The target was a nuclear transport factor 2 family protein from Eubacteriales.

Target sequence: MPEPEVIRVLKRHGNAMGSMDPDFIAADYAEDAVVLCNLVDKPAVGRAEIRDMIAEILKMNVINFSEDPDAPEEDKEVAQDIAAGEYALHIFENRGAGMKGIETYCVRNDKIVFESAVITIL

Starting nanobody, numbered sequentially: QVQLQESGGGLVQAGGSLRLSCAASAAVEDFSLVGWYRQAPGKERAAAAAATDDGRTSAADSVKGRFTISRDNAKNTVYLQMNSLKPEDTAVYYCAANLRYYSFLAYWGQGTQVTVSS

A model of the two together, with the target as the first chain:
Amino acid sequence: MPEPEVIRVLKRHGNAMGSMDPDFIAADYAEDAVVLCNLVDKPAVGRAEIRDMIAEILKMNVINFSEDPDAPEEDKEVAQDIAAGEYALHIFENRGAGMKGIETYCVRNDKIVFESAVITIL
Amino acid sequence: QVQLQESGGGLVQAGGSLRLSCAASAAVEDFSLVGWYRQAPGKERAAAAAATDDGRTSAADSVKGRFTISRDNAKNTVYLQMNSLKPEDTAVYYCAANLRYYSFLAYWGQGTQVTVSS
């Protein structure tokens, strides 16, 4: 079976997150997308606000955005995806980066139109 | 595991060009993400340009239109072409890459200095 679109877009988005470039990361979102995330005070509505939210998160000093390749396997990212149509649940833990989370996405027309995220800083 | 080594930095006059090279010990076509990151004195490390394995590339707004990232699979090398250089481009430039999805950059070079004089 071909891979669901929602899963393809999530993989692309996870890859873009590693760039640490908020414009590159924000390009995965629809122009009118909405992101709800516990790490920031208010929802991000529209790609411009989402870009700014991403930039704020990338500046957080408690999150390690550079991974140690020699880290024990248990410190490397583990993720699980559950997809239903346009929707996916993404559960991850990345001890090297100092965070874990549960995210729900909706993807339409090759873009994220909605994301809900609960991120725990480890 | 993966070793990255930058070269091509140096002193250049404003308006000039440089091409940075990043030699890799693994096949560059296998990088899920590769990028060039720079750190100017007193500033945080910031992205300059990046490329994903699906062919998308990006450049930071401050260098858009001036810097281009590329890969040469035959030479196992990643390049940063820097044109129309400005004094504010002065920084140590790092090549960084990853082989895994859902991960941050795991392999970093030691950096190469670029200095742009006015």

All structures and changes in binding were predicted by computation, and none was confirmed experimentally.

The first trial, p.Arg100Phe, replaced a CDR3 arginine that hydrogen-bonded to the backbone of target Glu77. Its predicted effect on binding was unfavorable. The variant could not be placed reliably on the target, and a bulky nonpolar ring may have suited these charged surroundings poorly.

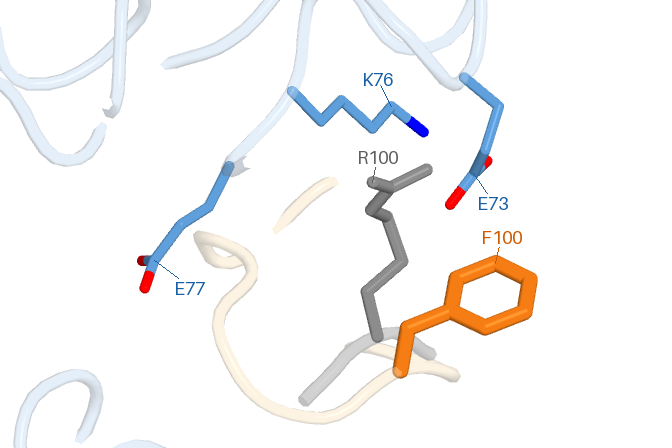
Binder p.Arg100Phe is shown near target Lys76 and Glu77, with the old side chain gray, the new one orange and target residues blue. Throughout, dashed lines are the polar contacts of just the one model drawn; the discussion ignores those that don't recur across predictions.

In CDR3, p.Phe104Leu removed a ring that lay against target Phe65, Ala97 and Met99. The modelled complex was weaker. No dependable binding geometry emerged, but leucine probably covered this hydrophobic patch less fully than phenylalanine.

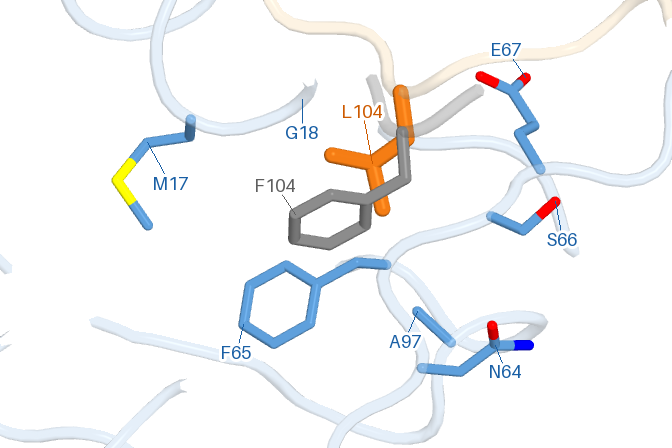
Binder p.Phe104Leu is shown with target Phe65 and Ala97.

The replacement p.Leu33Arg altered a CDR1 residue resting on target Gly18 and Ser19. The computed verdict was severe impairment. The binder's placement became uncertain, perhaps because this close approach could not accommodate a long, charged side chain.

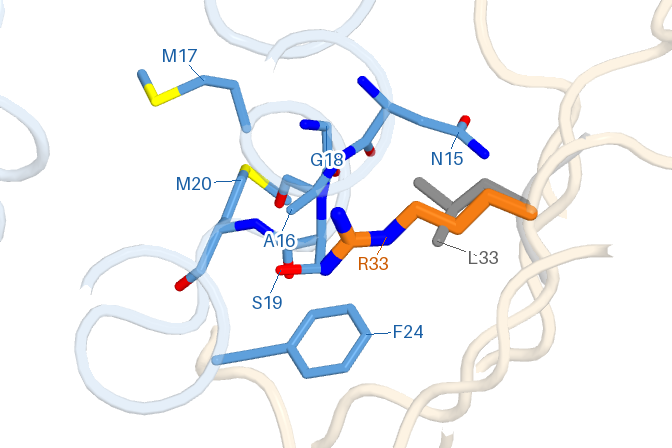
Binder p.Leu33Arg is overlaid on the earlier pose beside target Gly18 and Ser19.

Next, p.Ala106Lys lengthened a CDR3 residue that grazed target Glu67 and Pro69. Binding was estimated to diminish. No trustworthy arrangement was found, though lysine's bulk may have outweighed any attraction to nearby acidic groups.

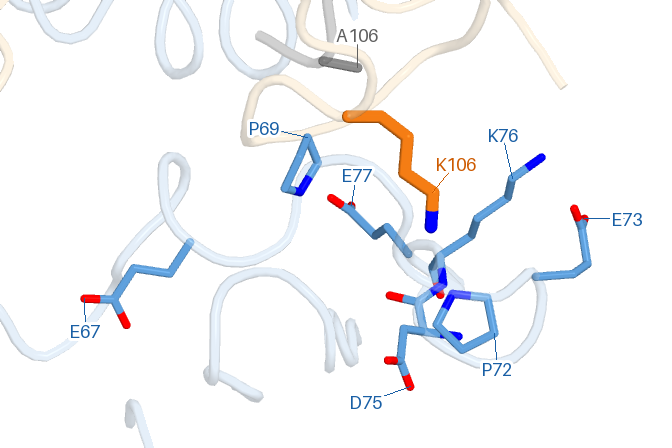
Binder p.Ala106Lys is shown with target Glu67, Pro69 and Lys76.

The pair p.Arg100Glu + p.Ser103Arg changed two CDR3 residues that hydrogen-bonded to the target, the arginine to the Glu77 backbone and the serine to Glu67. The result was a stronger predicted binder, which became the best design so far. Glu100 had no lasting partner and Arg103 only brushed target Glu77, but binder Phe104 gained contact with target Ile63, and binder Leu105 formed a backbone hydrogen bond with target Phe65. The loop may have settled more favorably, although neither replacement could be credited alone.

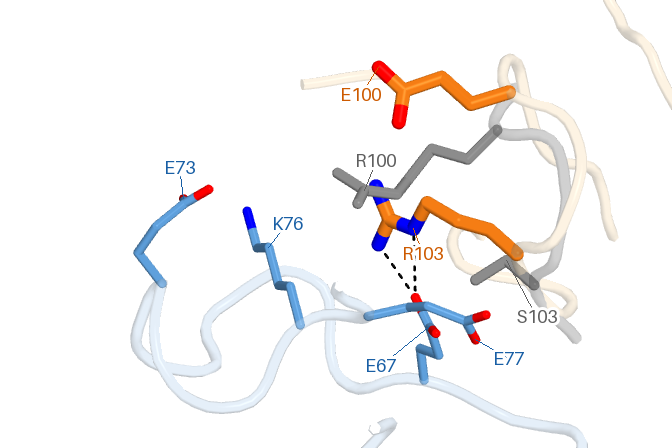
Binder p.Arg100Glu + p.Ser103Arg is shown with target Glu67 and Glu77.

On that background, p.Leu99Arg changed a CDR3 residue with no persistent target contact. The predicted effect was favorable, and the replacement was kept. Arg99 also lacked a steady partner, yet binder Phe104 exchanged target Ile63 for Glu77 and Phe92. Binder Leu105 reached target Ser66, which lost its hydrogen bond to binder Trp108. The benefit was probably indirect, arising from loop shape or general attraction to an acidic surface.

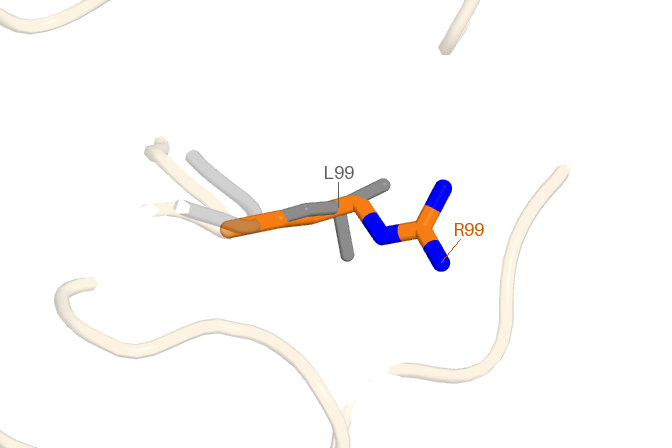
Binder p.Leu99Arg is shown with no target residue close enough to draw.

The trial of p.Arg56Phe + p.Phe104Tyr involved two loops. In CDR2, Arg56 lay against target Phe24 and the like-charged Arg12 and formed a salt bridge with Asp28, while binder Phe104 occupied the patch around target Phe65, Phe92 and Met99. The computed complex was far weaker. Without a credible geometry, the lost salt bridge and a hydroxyl added to a largely nonpolar site remained possible but inseparable causes.

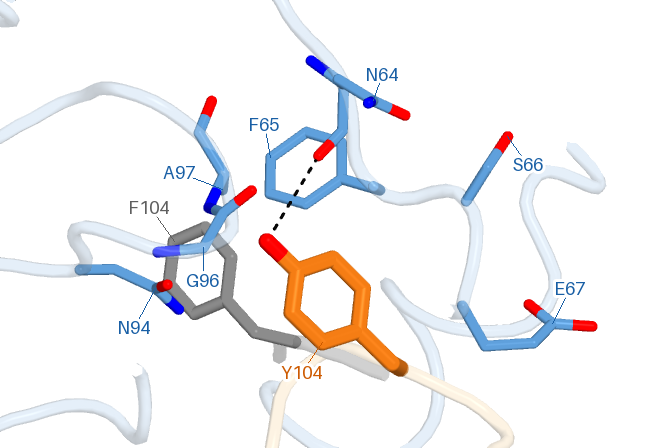
Binder p.Phe104Tyr is shown with target Phe65, Asn94 and Ala97.

With p.Ala106Val, the alanine skimming target Glu67 and Pro69 became a branched residue. The predicted verdict was impairment. Val106 met target Lys76, but neighboring binder Leu105 lost its packing on target Ser66. Together with the lysine result, this suggested that extra bulk here disturbed the seating of the loop.

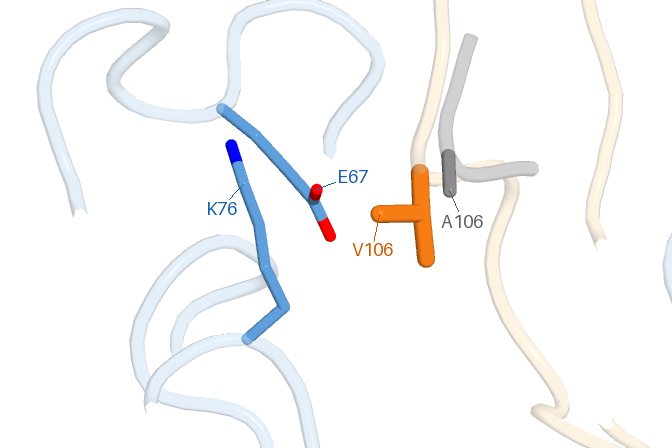
Binder p.Ala106Val is shown with target Glu67 and Lys76.

In CDR2, p.Arg56Val + p.Ala59Arg replaced the arginine engaging target Arg12, Phe24 and Asp28 and an alanine at the edge of target Asp21. Estimated binding fell sharply. The partners could not be positioned with confidence. A second setback on removing Arg56 suggested that its long, charged side chain mattered, but neither trial isolated it.

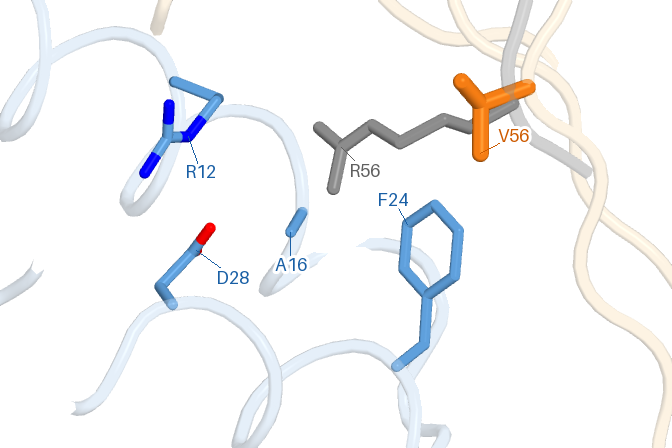
Binder p.Arg56Val is overlaid on the earlier pose beside target Arg12, Phe24 and Asp28.

The replacement p.Tyr102Ser shortened a CDR3 residue that by then made only glancing contact with target Gly14 and Glu77. The nanobody ended up a stronger predicted binder and became the best design so far. Ser102 hydrogen-bonded to target Glu77. Binder Asn98 gained a hydrogen bond to target Asn15, and binder Arg99 formed a salt bridge with target Glu67, although it also approached the positive Lys76. In exchange, binder Ser32 lost its bond to Asn15, and binder Leu105 its packing on target Gly18 and Ser66. Removing an underused ring plausibly let the loop find better polar partners.

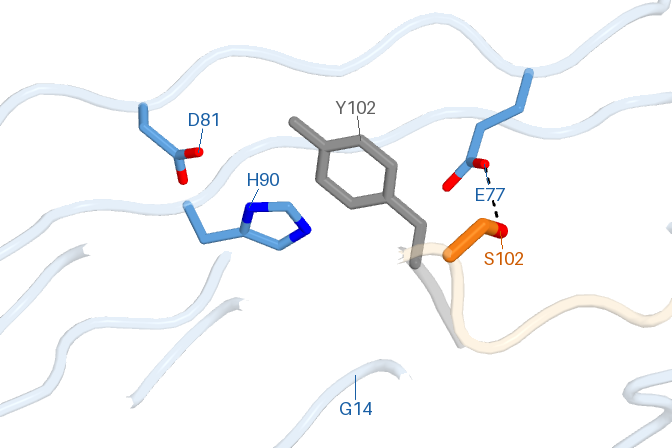
Binder p.Tyr102Ser is shown with target Gly14, Glu77 and His90.

Then came p.Ala59Ser + p.Arg103Asn. Binder Ala59 scarcely reached target Asp21, whereas Arg103 now nestled among target Gly14, Met17, Phe65 and Phe92 and formed a salt bridge with target Glu103. The computed effect was unfavorable. Ser59 stayed peripheral, Asn103 retained only Met17, and hydrogen bonds to target Asn15 and Asn61 disappeared. Losing arginine's reach and charge seemed the likelier cause, though it was not tested separately.

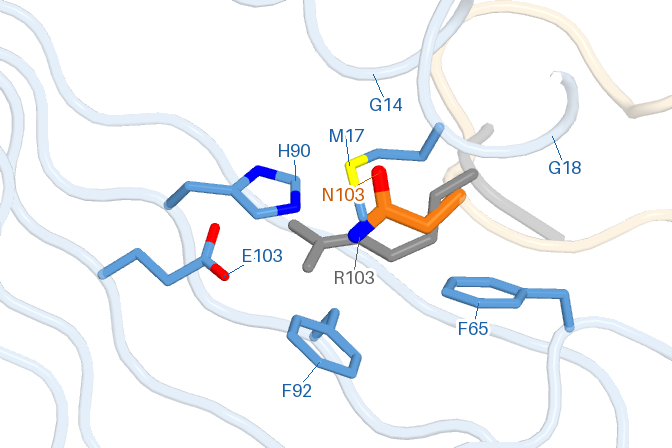
Binder p.Arg103Asn is shown with target Met17, Phe92 and Glu103.

The pair p.Arg99Asp + p.Phe104Tyr reversed the charge facing target Glu67 and Lys76 and added a hydroxyl to the ring beside target Phe65 and Phe92. The modelled complex was much weaker. Asp99 found no stable partner, and Tyr104 touched only target Ser66 and Asn94. Binder Ser102 lost its hydrogen bond, and binder Arg103 left both target phenylalanines. Charge repulsion and displacement of the ring could each have unseated the loop.

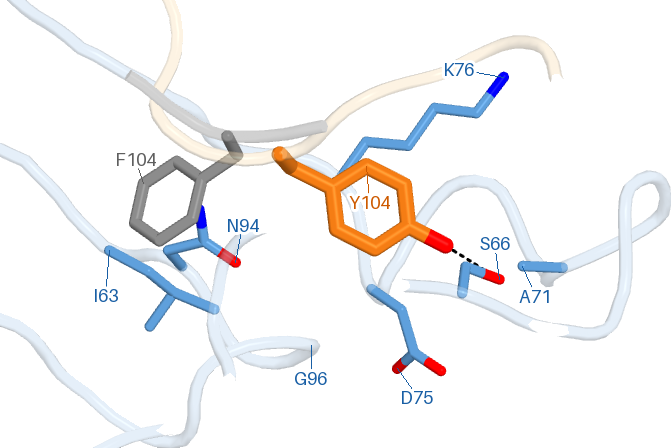
Binder p.Phe104Tyr is shown with target Ser66 and Asn94.

In CDR1, p.Glu29Ser replaced a residue that did not consistently touch the target. The predicted verdict was essentially no change, and the replacement was not kept. Ser29 was equally unengaged, while binder Leu105 regained target Gly18 and binder Asp61 no longer lay near the like-charged target Asp23. Position 29 appeared to contribute little to recognition.

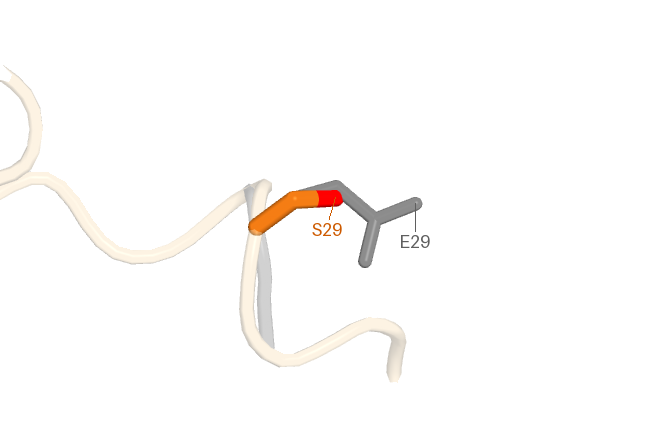
Binder p.Glu29Ser is shown with no target residue within drawing distance.

The trial of p.Ser32Pro + p.Ser102Arg changed one serine lightly touching target Asn15 and another hydrogen-bonded to target Glu77. Binding was estimated to decline. Pro32 rested against Asn15, while Arg102 lay along Glu77 and bonded to its backbone. Binder Arg103 gained a hydrogen bond to target Tyr105 but left Phe92, and binder Tyr101 lost its backbone bond to Asn15. The new contacts apparently did not repay those disturbed, with either replacement possibly responsible.

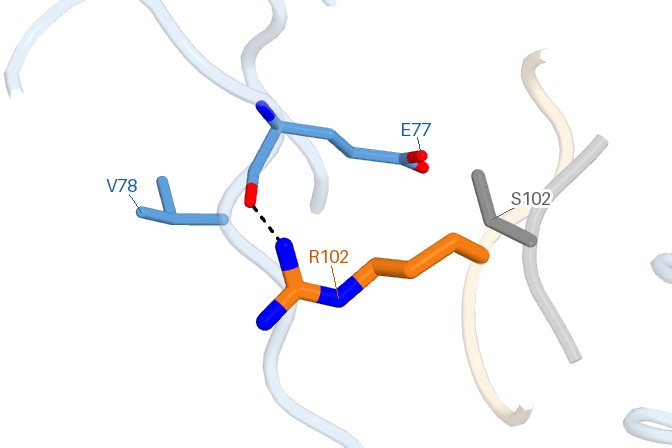
Binder p.Ser102Arg is shown with target Glu77 and Val78.

With p.Tyr101Phe + p.Phe104Met, two CDR3 aromatics changed. Tyr101 had leaned on target Lys11 and bonded through its backbone to Asn15, and Phe104 had filled the hydrophobic patch. The outcome was a weaker predicted binder. Phe101 held no steady contact, and Met104 touched target Phe65, Ser66, Glu67 and Glu77 but no longer Phe92, Asn94, Ala97 or Met99. A flexible chain may have substituted poorly for a flat ring, although the missing tyrosine hydroxyl could also have mattered.

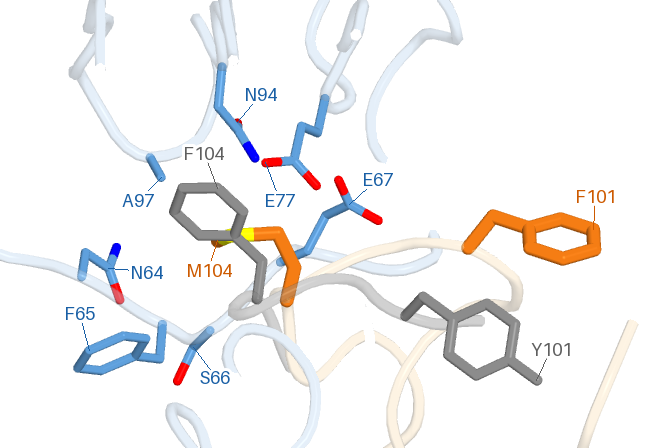
Binder p.Tyr101Phe + p.Phe104Met is shown with target Phe65, Ser66 and Glu77.

The replacement p.Leu33Ile put an isomer in place of the leucine touching target Gly18. Its predicted effect was unfavorable. Ile33 contacted both target Gly18 and Ser19, but binder Tyr101 lost its backbone hydrogen bond to target Asn15. Branching nearer the backbone may have shifted the adjacent loop, implying that shape mattered here as well as hydrophobicity.

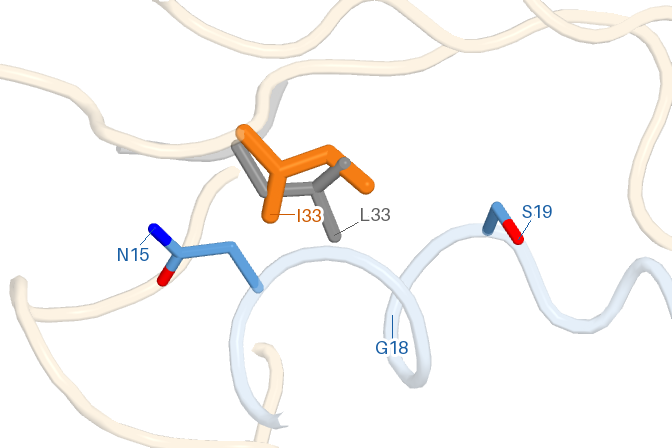
Binder p.Leu33Ile is shown with target Asn15, Gly18 and Ser19.

In CDR3, p.Leu105Ala trimmed a residue whose backbone hydrogen-bonded to those of target Phe65 and Glu67. The computed verdict was severe impairment. Ala105 kept no stable contact, and the salt bridge from binder Arg99 to target Glu67 vanished, as did the hydrogen bond from binder Glu44 to target Asn61. Since alanine offers the same backbone groups, the leucine side chain had probably held them in position.

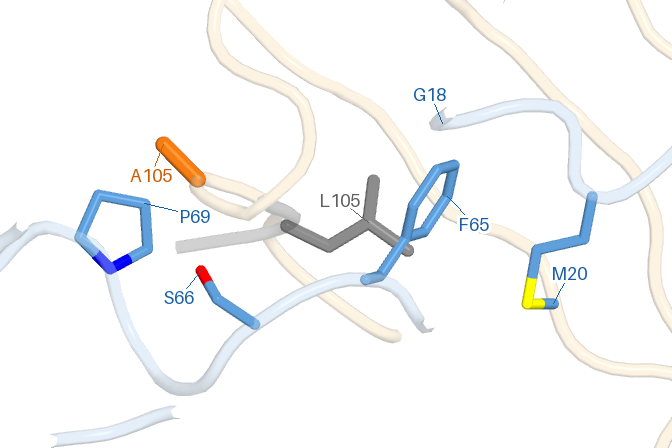
Binder p.Leu105Ala is shown with target Gly18, Phe65 and Ser66.

The best design overall carried p.Leu99Arg + p.Arg100Glu + p.Tyr102Ser + p.Ser103Arg. It was predicted to bind far better than the starting nanobody, with a confidently modelled interface.

Final sequence: QVQLQESGGGLVQAGGSLRLSCAASAAVEDFSLVGWYRQAPGKERAAAAAATDDGRTSAADSVKGRFTISRDNAKNTVYLQMNSLKPEDTAVYYCAANREYSRFLAYWGQGTQVTVSS

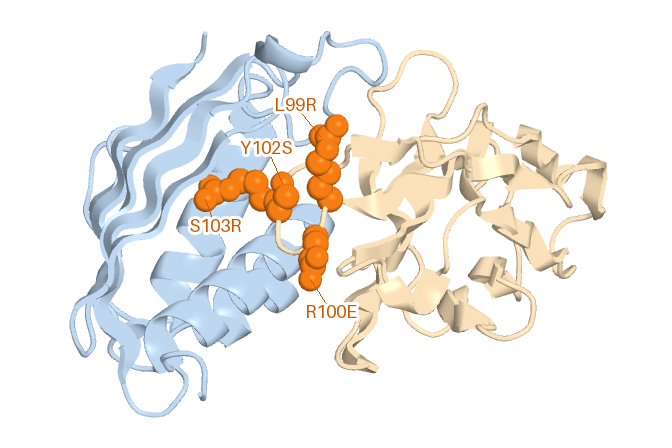
The whole final complex is shown with the target pale blue, the binder pale orange and the changed side chains as orange spheres.

The predictions favored a binder whose CDR3 combined hydrophobic fit with well-placed charge. Its core was Phe104 against target Phe65, Phe92, Ala97 and Met99, flanked by a long, positive Arg103 reaching target Glu103 and a full-sized Leu105 supporting backbone pairing. Around these, they favored Arg99 opposite target Glu67, a small polar Ser102 beside target Glu77 and a compact Ala106. In CDR1, leucine was preferred at position 33 against target Gly18. The evidence for binder Arg103, as for Glu100, Tyr101 and Arg56 beside target Phe24, came only from paired replacements.

The predictions disfavored added bulk at binder position 106, truncation at 105, phenylalanine at 100, and arginine or isoleucine at 33, along with every tested design that gave up Phe104 or Arg56.